# Editing a minibinder against a TehB-like domain protein

The target is the tellurite resistance methyltransferase TehB-like domain-containing protein from Bacillota.

Target sequence: MGICPANSVQTYLPLFDKQKKRVVLDYGSGNLRNSLYLHTRGFEVIAVDLPGKTQCSSVPGITLVSPDELKTTNLYIDVTLCTFVLNLIDVTKRVSVFETIAKNTMQGGYLLIETKDVTLRELDSLALLQGFARIHNDTGRFTQIVLYQLIFKKQKISRG

Starting binder sequence: GEEERLRKLIAELVEEQISAADRYSAKFHALMKEGPGGDIDKKMDEHLASQSPEEYELQKKFFDARYRLAALQ

Folding the sequences together gives this model.
């Protein structure tokens, strides 16, 4: 098999199973390596990438959503994967990514980040703004792997 | 004034949350390195259950302060 999931995804899969997490958002899904891995293992997967990706990114059993569509939804995501996305986008857009993920994440849901060129301090600052708390991190020489949990889901503004 | 006070409080709450996360993450890491087993599985379950009270209260204060600051602007 030529396509392998990210090591970080494999590392935390036992935790996701133990915590009975079922619905996954694969943010920046690319060639669907993480989506396919989790789909095969019984997870419901929603994959997010830019419009205009090839037809082969449309796989039965995996729902494809654009980043713009995601901004207007209120999904019930248990786990979001964000692998090698933050180092490829403009720094000024990182807040929007975290906001969109948090909006669609269940309280108690996880966010798993693997990235280059972003410090733990910067990741923590972005995560805290949305109510994520850091569960674990594994800072290598070249990469950050960080697991967050949404412990304080922001309330929608009421009309009241 | 009140804006300056809230900005200072928010900055302090950021540092407190990061410090708490450092301690929590270090314990999680140690348990992961010990590997699976009966006693370790129980310790991990207890560790996962223990996170919310302190960090939730810090985040609650953090968001309250941020909400109040936004209302001044």
């Amino acid at each position: 098999m030529g396509i392998c999931p990210a090591n970080s995804v494999q590392t935390y899969l036992p935790l996701f199973d133990k915590q009975k997490k079922r619905v996954v958002l694969d943010y920046g899904s690319g060639n669907l390596r993480n989506s396919l891995y989790l789909h095969t293992r019984g997870f419901e997967v929603i994959a997010v990438d830019l419009p205009g990706k090839t037809q082969c990114s449309s796989v039965p059993g995996i729902t494809l959503v654009s980043p713009d569509e995601l901004k207007t939804t209120n999904l019930y995501i248990d786990v979001t994967l964000c692998t090698f996305v933050l180092n490829l986008i403009d720094v000024t857009k990182r807040v929007s990514v975290f906001e969109t993920i948090a909006k669609n994440t269940m309280q108690g849901g996880y966010l798993l980040i693997e990235t280059k060129d972003v410090t733990l301090r910067e990741l923590d600052s972005l995560a805290l703004l949305q109510g994520f708390a850091r569960i674990h991190n594994d800072t290598g020489r070249f990469t950050q792997i960080v697991l967050y949990q949404l412990i304080f889901k922001k309330q929608k503004i009421s009309r009241g | 004034g009140e804006e300056e006070r809230l900005r200072k409080l928010i900055a302090e709450l950021v540092e407190e949350q990061i410090s708490a996360a450092d301690r929590y993450s270090a314990k999680f890491h140690a348990l992961m390195k010990e590997g699976p087993g009966g006693d370790i599985d129980k310790k991990m379950d207890e560790h996962l259950a223990s996170q919310s009270p302190e960090e939730y209260e810090l985040q609650k204060k953090f968001f309250d302060a941020r909400y109040r600051l936004a209302a001044l602007q």

All structures and binding outcomes here are computed predictions, not measurements.

## Step 1: Glu15Ala/Phe28Ile/Lys60Arg

The starting binder is modified through Glu15Ala/Phe28Ile/Lys60Arg, and its predicted affinity falls sharply. On the binder's first helix, Ala15 cannot form the glutamate's salt bridge to target Arg121, and Ile28 reaches only target His136, where the phenylalanine also covers Ile135. On the second helix, Arg60 rests on target Phe152 as the lysine does. The first-helix losses seem the likelier cause. The starting design remains the reference, the best so far, on which new edits are made.

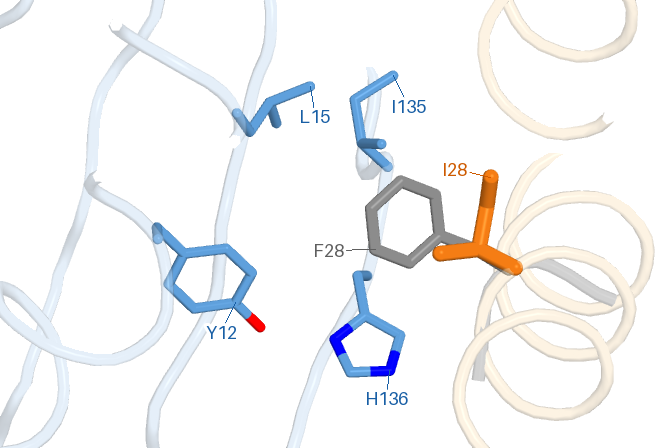
Phe28Ile beside target Ile135 and His136, with the old side chain gray, the new one orange and target residues blue. Dashes in these pictures mark polar contacts in a single prediction; the description keeps to bonds found in a majority of the models.

## Step 2: Ala21Leu/Leu48Lys/Phe62Ala

Ala21Leu/Leu48Lys/Phe62Ala in the binder greatly weakens predicted binding. No reliable complex emerges, so we have only the old contacts to reason from. Ala62 removes a ring that lies on target Leu128 and Leu129, Lys48 brings a charge near target Leu15, and Leu21 adds branched bulk against target Arg134. Any of these could be responsible, and none is kept.

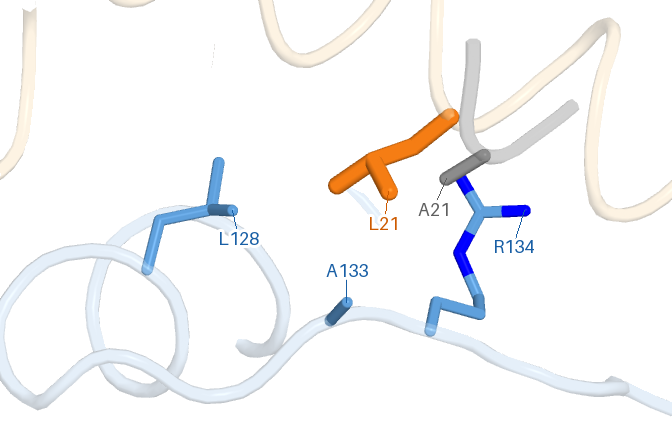
Ala21Leu with target Leu128, Ala133 and Arg134.

## Step 3: Val14His/Ala21Met/Gln51Asn

If Val14His/Ala21Met/Gln51Asn is made, binding is expected to be better. Where binder Ala21 meets only target Arg134, the long, flexible methionine also reaches Asp124, Leu128 and Ala133. His14 replaces a valine at the fringe of the interface and hydrogen-bonds to target Ser125, while Asn51 gives up only glancing contacts. The additions at 14 and 21 probably outweigh some packing lost by binder Ile18 and Phe62, though their shares cannot be separated. This variant becomes the reference.

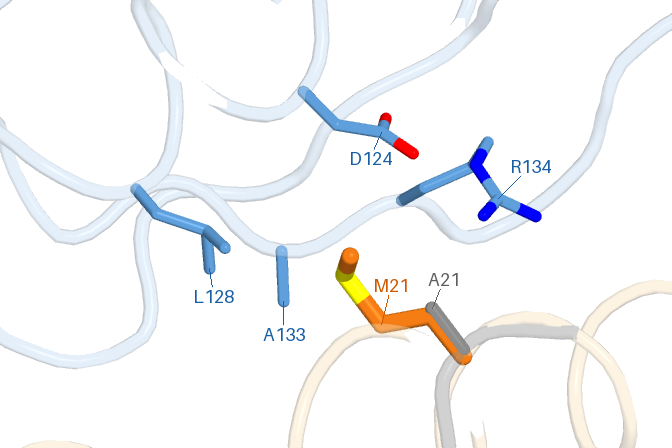
Ala21Met among target Asp124, Leu128, Ala133 and Arg134.

## Step 4: Tyr24His/Ser25Thr/Leu48Ile

The modelled grip of the Tyr24His/Ser25Thr/Leu48Ile variant loosens. Binder Ser25 hydrogen-bonds to target Asn137, including its backbone, whereas Thr25 bonds to target Arg134 instead. His24 loses the tyrosine's contact with target Ile135, and binder His29 and Met32 both leave target His136. New contacts, including Ile48 against target Ile135, apparently do not make up for the losses along the first helix. The reference stands.

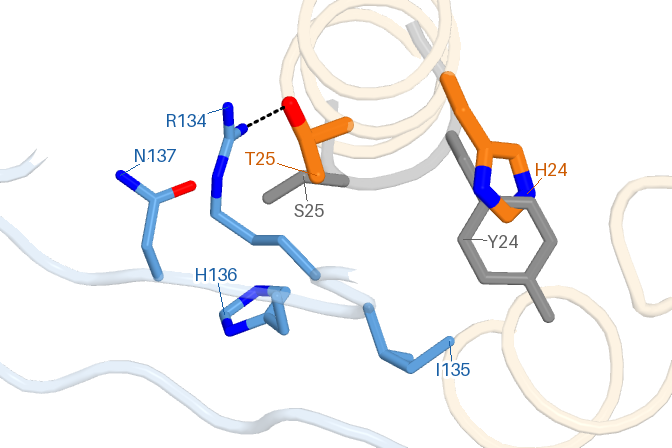
Ser25Thr and Tyr24His along target Arg134 to Asn137.

## Step 5: Tyr24His/Ser52Glu/Glu55Met

With Tyr24His/Ser52Glu/Glu55Met, the binder's predicted affinity rises. Met55, on the second helix, keeps the glutamate's contact with target Ala133 and adds Ile151, which binder Glu52 now brushes too. Replacing a carboxylate with a nonpolar chain against these nonpolar residues is a plausible source of the gain. His24 only grazes target Ile135, and since it appears in both a weaker and a stronger variant, it probably decides neither. All three edits pass into the new reference.

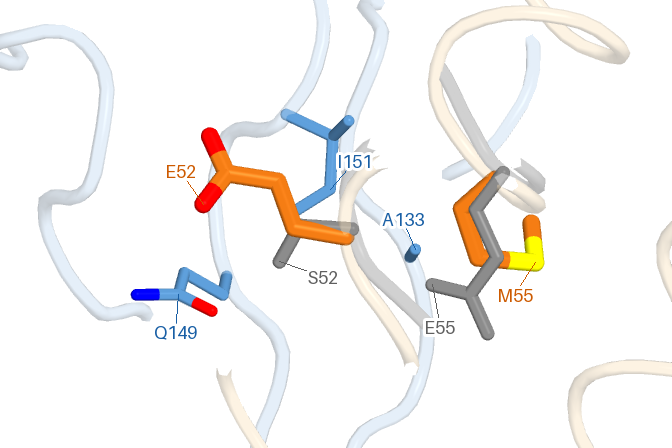
Glu55Met and Ser52Glu near target Ala133, Gln149 and Ile151.

## Step 6: Ile18Asp/Met21Leu/Asp45Trp

Introducing Ile18Asp/Met21Leu/Asp45Trp severely weakens computed binding, and the binder cannot be placed with confidence. Asp18 would put a negative charge near target Asp124, and Trp45 removes a salt bridge to target Lys18. Leucine at binder position 21 again accompanies an uncertain complex, hinting that its branched shape fits less well than methionine's. The edits are dropped.

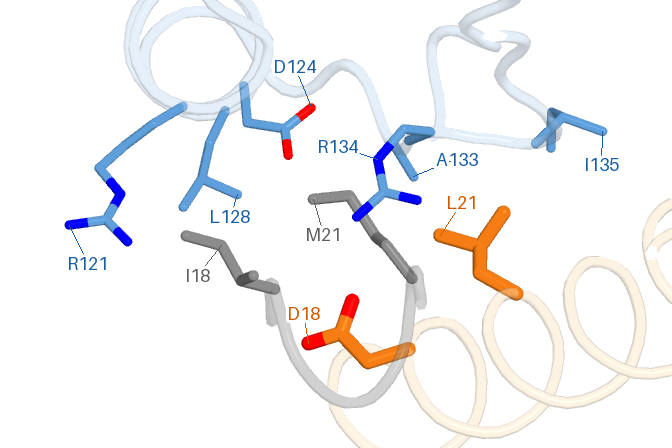
Met21Leu and Ile18Asp facing target Arg121, Asp124, Leu128 and Arg134.

## Step 7: His29Glu/Asp45Gln/Met55His

If the binder takes His29Glu/Asp45Gln/Met55His, binding is predicted to be comparable. Glu29 preserves the histidine's hydrogen bond and packing with target His136, and His55 covers target Ala133 and Ile151 as methionine does, so coverage may matter more there than strict hydrophobicity. Gln45 loses the salt bridge to target Lys18 with no evident net cost. The reference is unchanged.

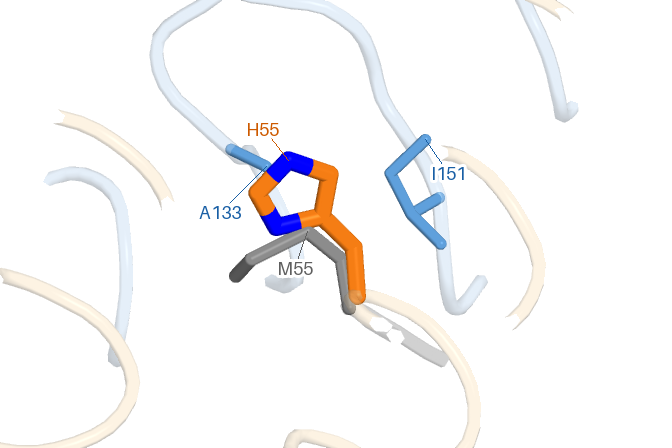
Met55His beside target Ala133 and Ile151.

## Step 8: Met32Glu/Lys60Glu/Phe63Pro

The predicted hold of the Met32Glu/Lys60Glu/Phe63Pro variant loosens drastically, leaving no trustworthy arrangement to inspect. In the reference, binder Phe63 lies across target Leu129, Gln130, Gly131, Phe152 and Lys154. Proline removes that ring and, lacking a backbone amide hydrogen, may distort the second helix. The glutamates also alter side chains that lean on target His136 and Phe152. Nothing is carried forward.

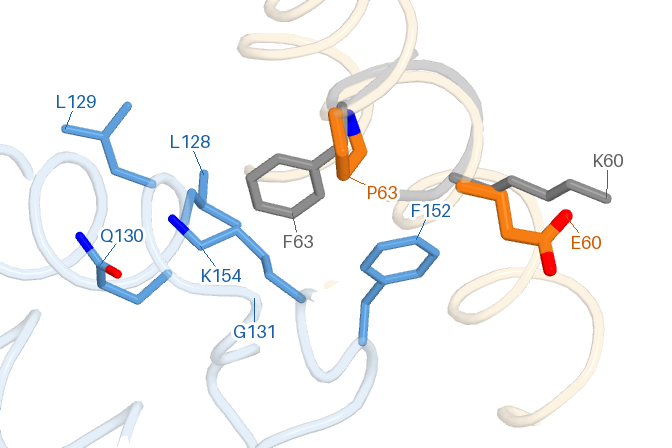
Phe63Pro and Lys60Glu, overlaid on the reference's pose, near target Leu129, Phe152 and Lys154.

## Step 9: Glu15Gln/Asp45Trp/Lys60Arg

Here the binder changes through Glu15Gln/Asp45Trp/Lys60Arg, and its computed affinity falls. Trp45 trades the salt bridge to target Lys18 for packing against Leu15, Gln19, Tyr110 and Ile135, plus a hydrogen bond to Tyr110. Arg60 stays on target Phe152. However, neutral Gln15 loses target Arg121, binder Ser25 leaves target Asn137, and binder Asp22 sits close to the like-charged target Asp124. A well-packed tryptophan does not seem to offset these polar disruptions, and the reference stays.

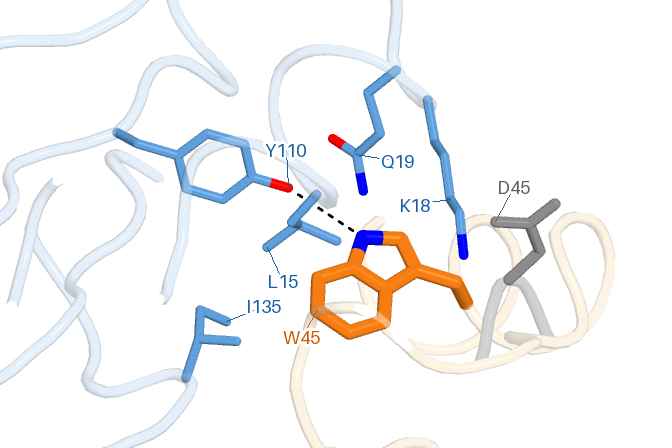
Asp45Trp among target Leu15, Lys18, Gln19, Tyr110 and Ile135.

## Step 10: His29Lys/Leu48Thr/Phe63Val

His29Lys/Leu48Thr/Phe63Val in the binder weakens modelled binding. Of the broad target patch under the phenylalanine, the smaller Val63 retains only Phe152. Lys29 touches target His136 without hydrogen-bonding to it, and Thr48 has no lasting contact. Hydrogen bonds also disappear from binder Ser25 to target Asn137 and from binder Gln59 to the backbone of target Phe132. With losses on both helices, the cost may be shared. The variant is set aside.

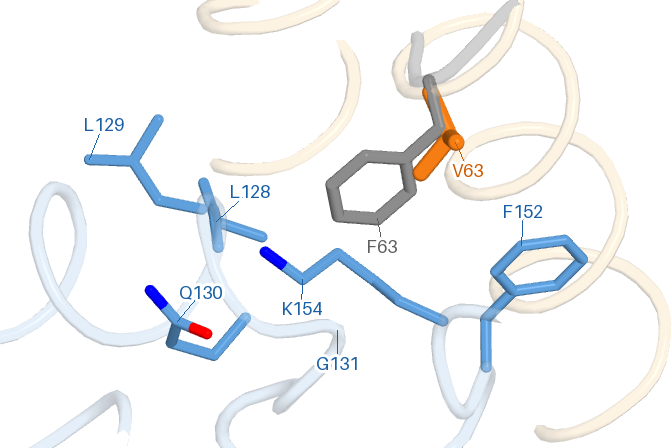
Phe63Val with target Leu128 to Gly131, Phe152 and Lys154.

## Step 11: His29Asp/Tyr56Phe/Arg66Leu

If His29Asp/Tyr56Phe/Arg66Leu is made, expected binding is about the same. Phe56 sits against target Ile151 and Phe152 just as tyrosine does, suggesting that the hydroxyl is dispensable. Asp29 keeps a hydrogen bond to target His136, although binder Met32 loses its contact there. Leu66, like the arginine, merely skims target Leu129. The reference is retained.

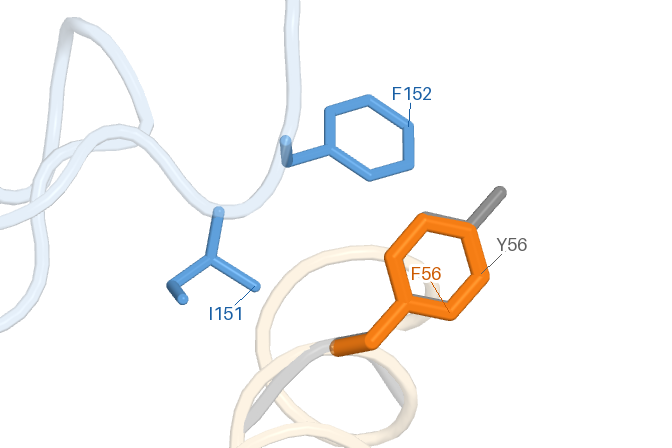
Tyr56Phe next to target Ile151 and Phe152.

## Step 12: His14Phe/Ser19Asp/Gln59Met

The computed grip of the His14Phe/Ser19Asp/Gln59Met variant neither tightens nor loosens appreciably. Phe14 gives up the hydrogen bond to target Ser125 but lies against both Ser125 and Leu128. Met59 forfeits the glutamine's bonds to the target backbone at Phe132 and Phe152 while packing more widely, now including Ala133 and Ile151. Binder position 19 stays out of steady contact. Added packing seems to balance lost hydrogen bonds, and the edits are not adopted.

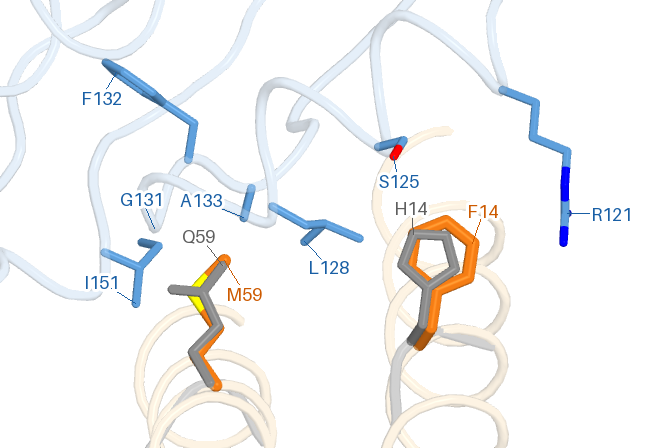
Gln59Met and His14Phe with target Ser125, Leu128, Phe132, Ala133 and Ile151.

## Step 13: His14Tyr/Ser25Trp/Gln59Met

Under His14Tyr/Ser25Trp/Gln59Met, predicted affinity drops steeply, and no dependable complex is found. Step 12 tolerates Met59 and a phenyl ring at binder position 14, so suspicion falls mainly on Trp25. An indole may simply not fit where the small serine bonds to target Asn137, although this edit is not tested alone. The reference stands.

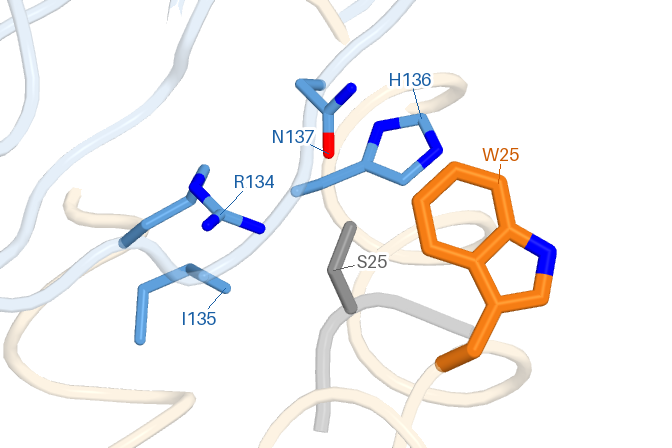
Ser25Trp, superposed on the reference's pose, alongside target Arg134 to Asn137.

## Step 14: Gln17Glu/Met32Ile/Tyr56Glu

Putting Gln17Glu/Met32Ile/Tyr56Glu into the binder weakens predicted binding. Glu17 still meets target Leu128, but Ile32 scarcely reaches target His136, and Glu56 keeps target Ile151 while losing Phe152. Because step 11 tolerates losing the Met32 contact, the missing ring at 56 looks more important. Binder Ser25 also loses its bond to the backbone of target Asn137, while binder His47 gains one to that of target Ile135. These edits are discarded.

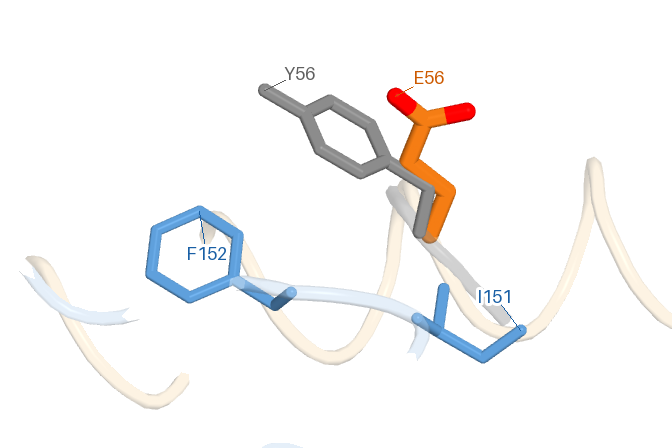
Tyr56Glu beside target Ile151 and Phe152.

## Step 15: His29Leu/Met32Ser/Leu48Ser

If the binder carries His29Leu/Met32Ser/Leu48Ser, binding is predicted to be much poorer. Leu29 touches target His136 but cannot hydrogen-bond to it, and Ser32 no longer holds it. Ser48 loses the leucine's light contacts with target Leu15, Gln19, Tyr110 and Ile135, and binder Ser25 again loses the backbone of target Asn137. The contacts only partly explain so large a fall; Leu48 may also support the binder's own fold. The reference is kept.

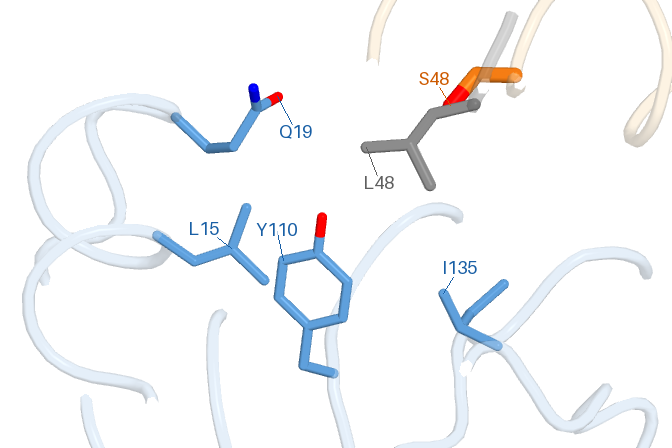
Leu48Ser near target Leu15, Gln19, Tyr110 and Ile135.

## Step 16: Glu15Gln/Met32Asn/Gln59Tyr

The modelled grip of the Glu15Gln/Met32Asn/Gln59Tyr variant loosens greatly, and its placement is uncertain. Gln15 removes the charge that pairs with target Arg121, and Asn32 shortens the side chain facing target His136. A rigid tyrosine at 59 may crowd the target backbone around Gly131 and Phe132, where flexible glutamine or methionine can fit. None of the edits is kept.

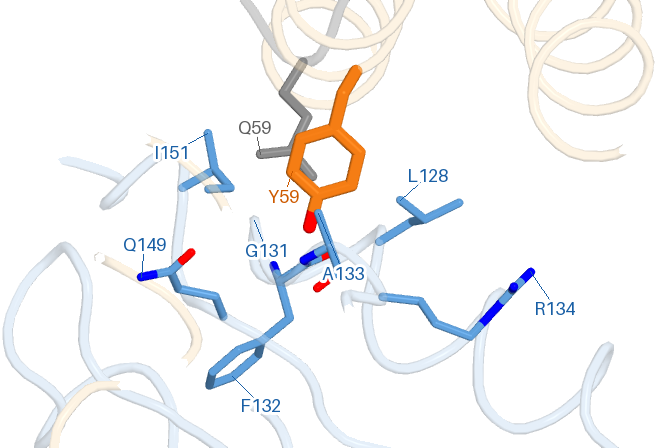
Gln59Tyr, placed in the reference's pose, near target Gly131, Phe132, Ala133 and Ile151.

## The design with Val14His/Ala21Met/Tyr24His/Gln51Asn/Ser52Glu/Glu55Met

The best design overall is the reference from step 5, which includes the edits of step 3. Its interface is modelled with confidence, and it is predicted to bind better than the start.

Final binder sequence: GEEERLRKLIAELHEEQISAMDRHSAKFHALMKEGPGGDIDKKMDEHLASNEPEMYELQKKFFDARYRLAALQ

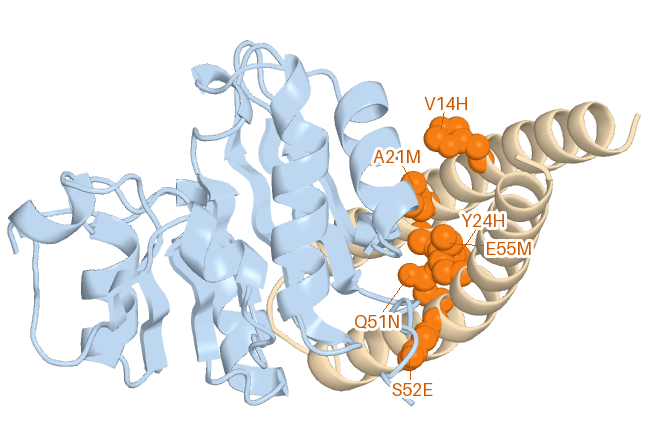
The whole final complex, with the target pale blue, the binder pale orange and side chains that differ from the start as orange spheres.

## What this target wants from a binder

Because the edits always come in groups, preferences at single positions are inferences. On the binder's first helix, the predictions favor methionine at 21, between target Leu128 and Arg134, and a small serine at 25 bonding to target Asn137. They also favor keeping Glu15 paired with target Arg121; binder Asp22, never edited, pairs similarly with target Arg134. Position 14 accepts histidine or phenylalanine. Around target His136, the favored binder residues are Phe28, Met32 and a hydrogen-bonding histidine, glutamate or aspartate at 29.

On the second helix, the predictions favor covering target Ala133, Ile151 and Phe152, with methionine or histidine at 55, an aromatic ring at 56, glutamine or methionine at 59, and phenylalanine at 63. The salt bridge from binder Asp45 appears optional.

They disfavor variants with leucine at 21, aspartate at 18, added bulk at 25, tryptophan at 45, tyrosine at 59, or proline or valine at 63. Every variant that replaces binder Leu48 or Lys60 also fares worse, so the predictions favor leaving both in place.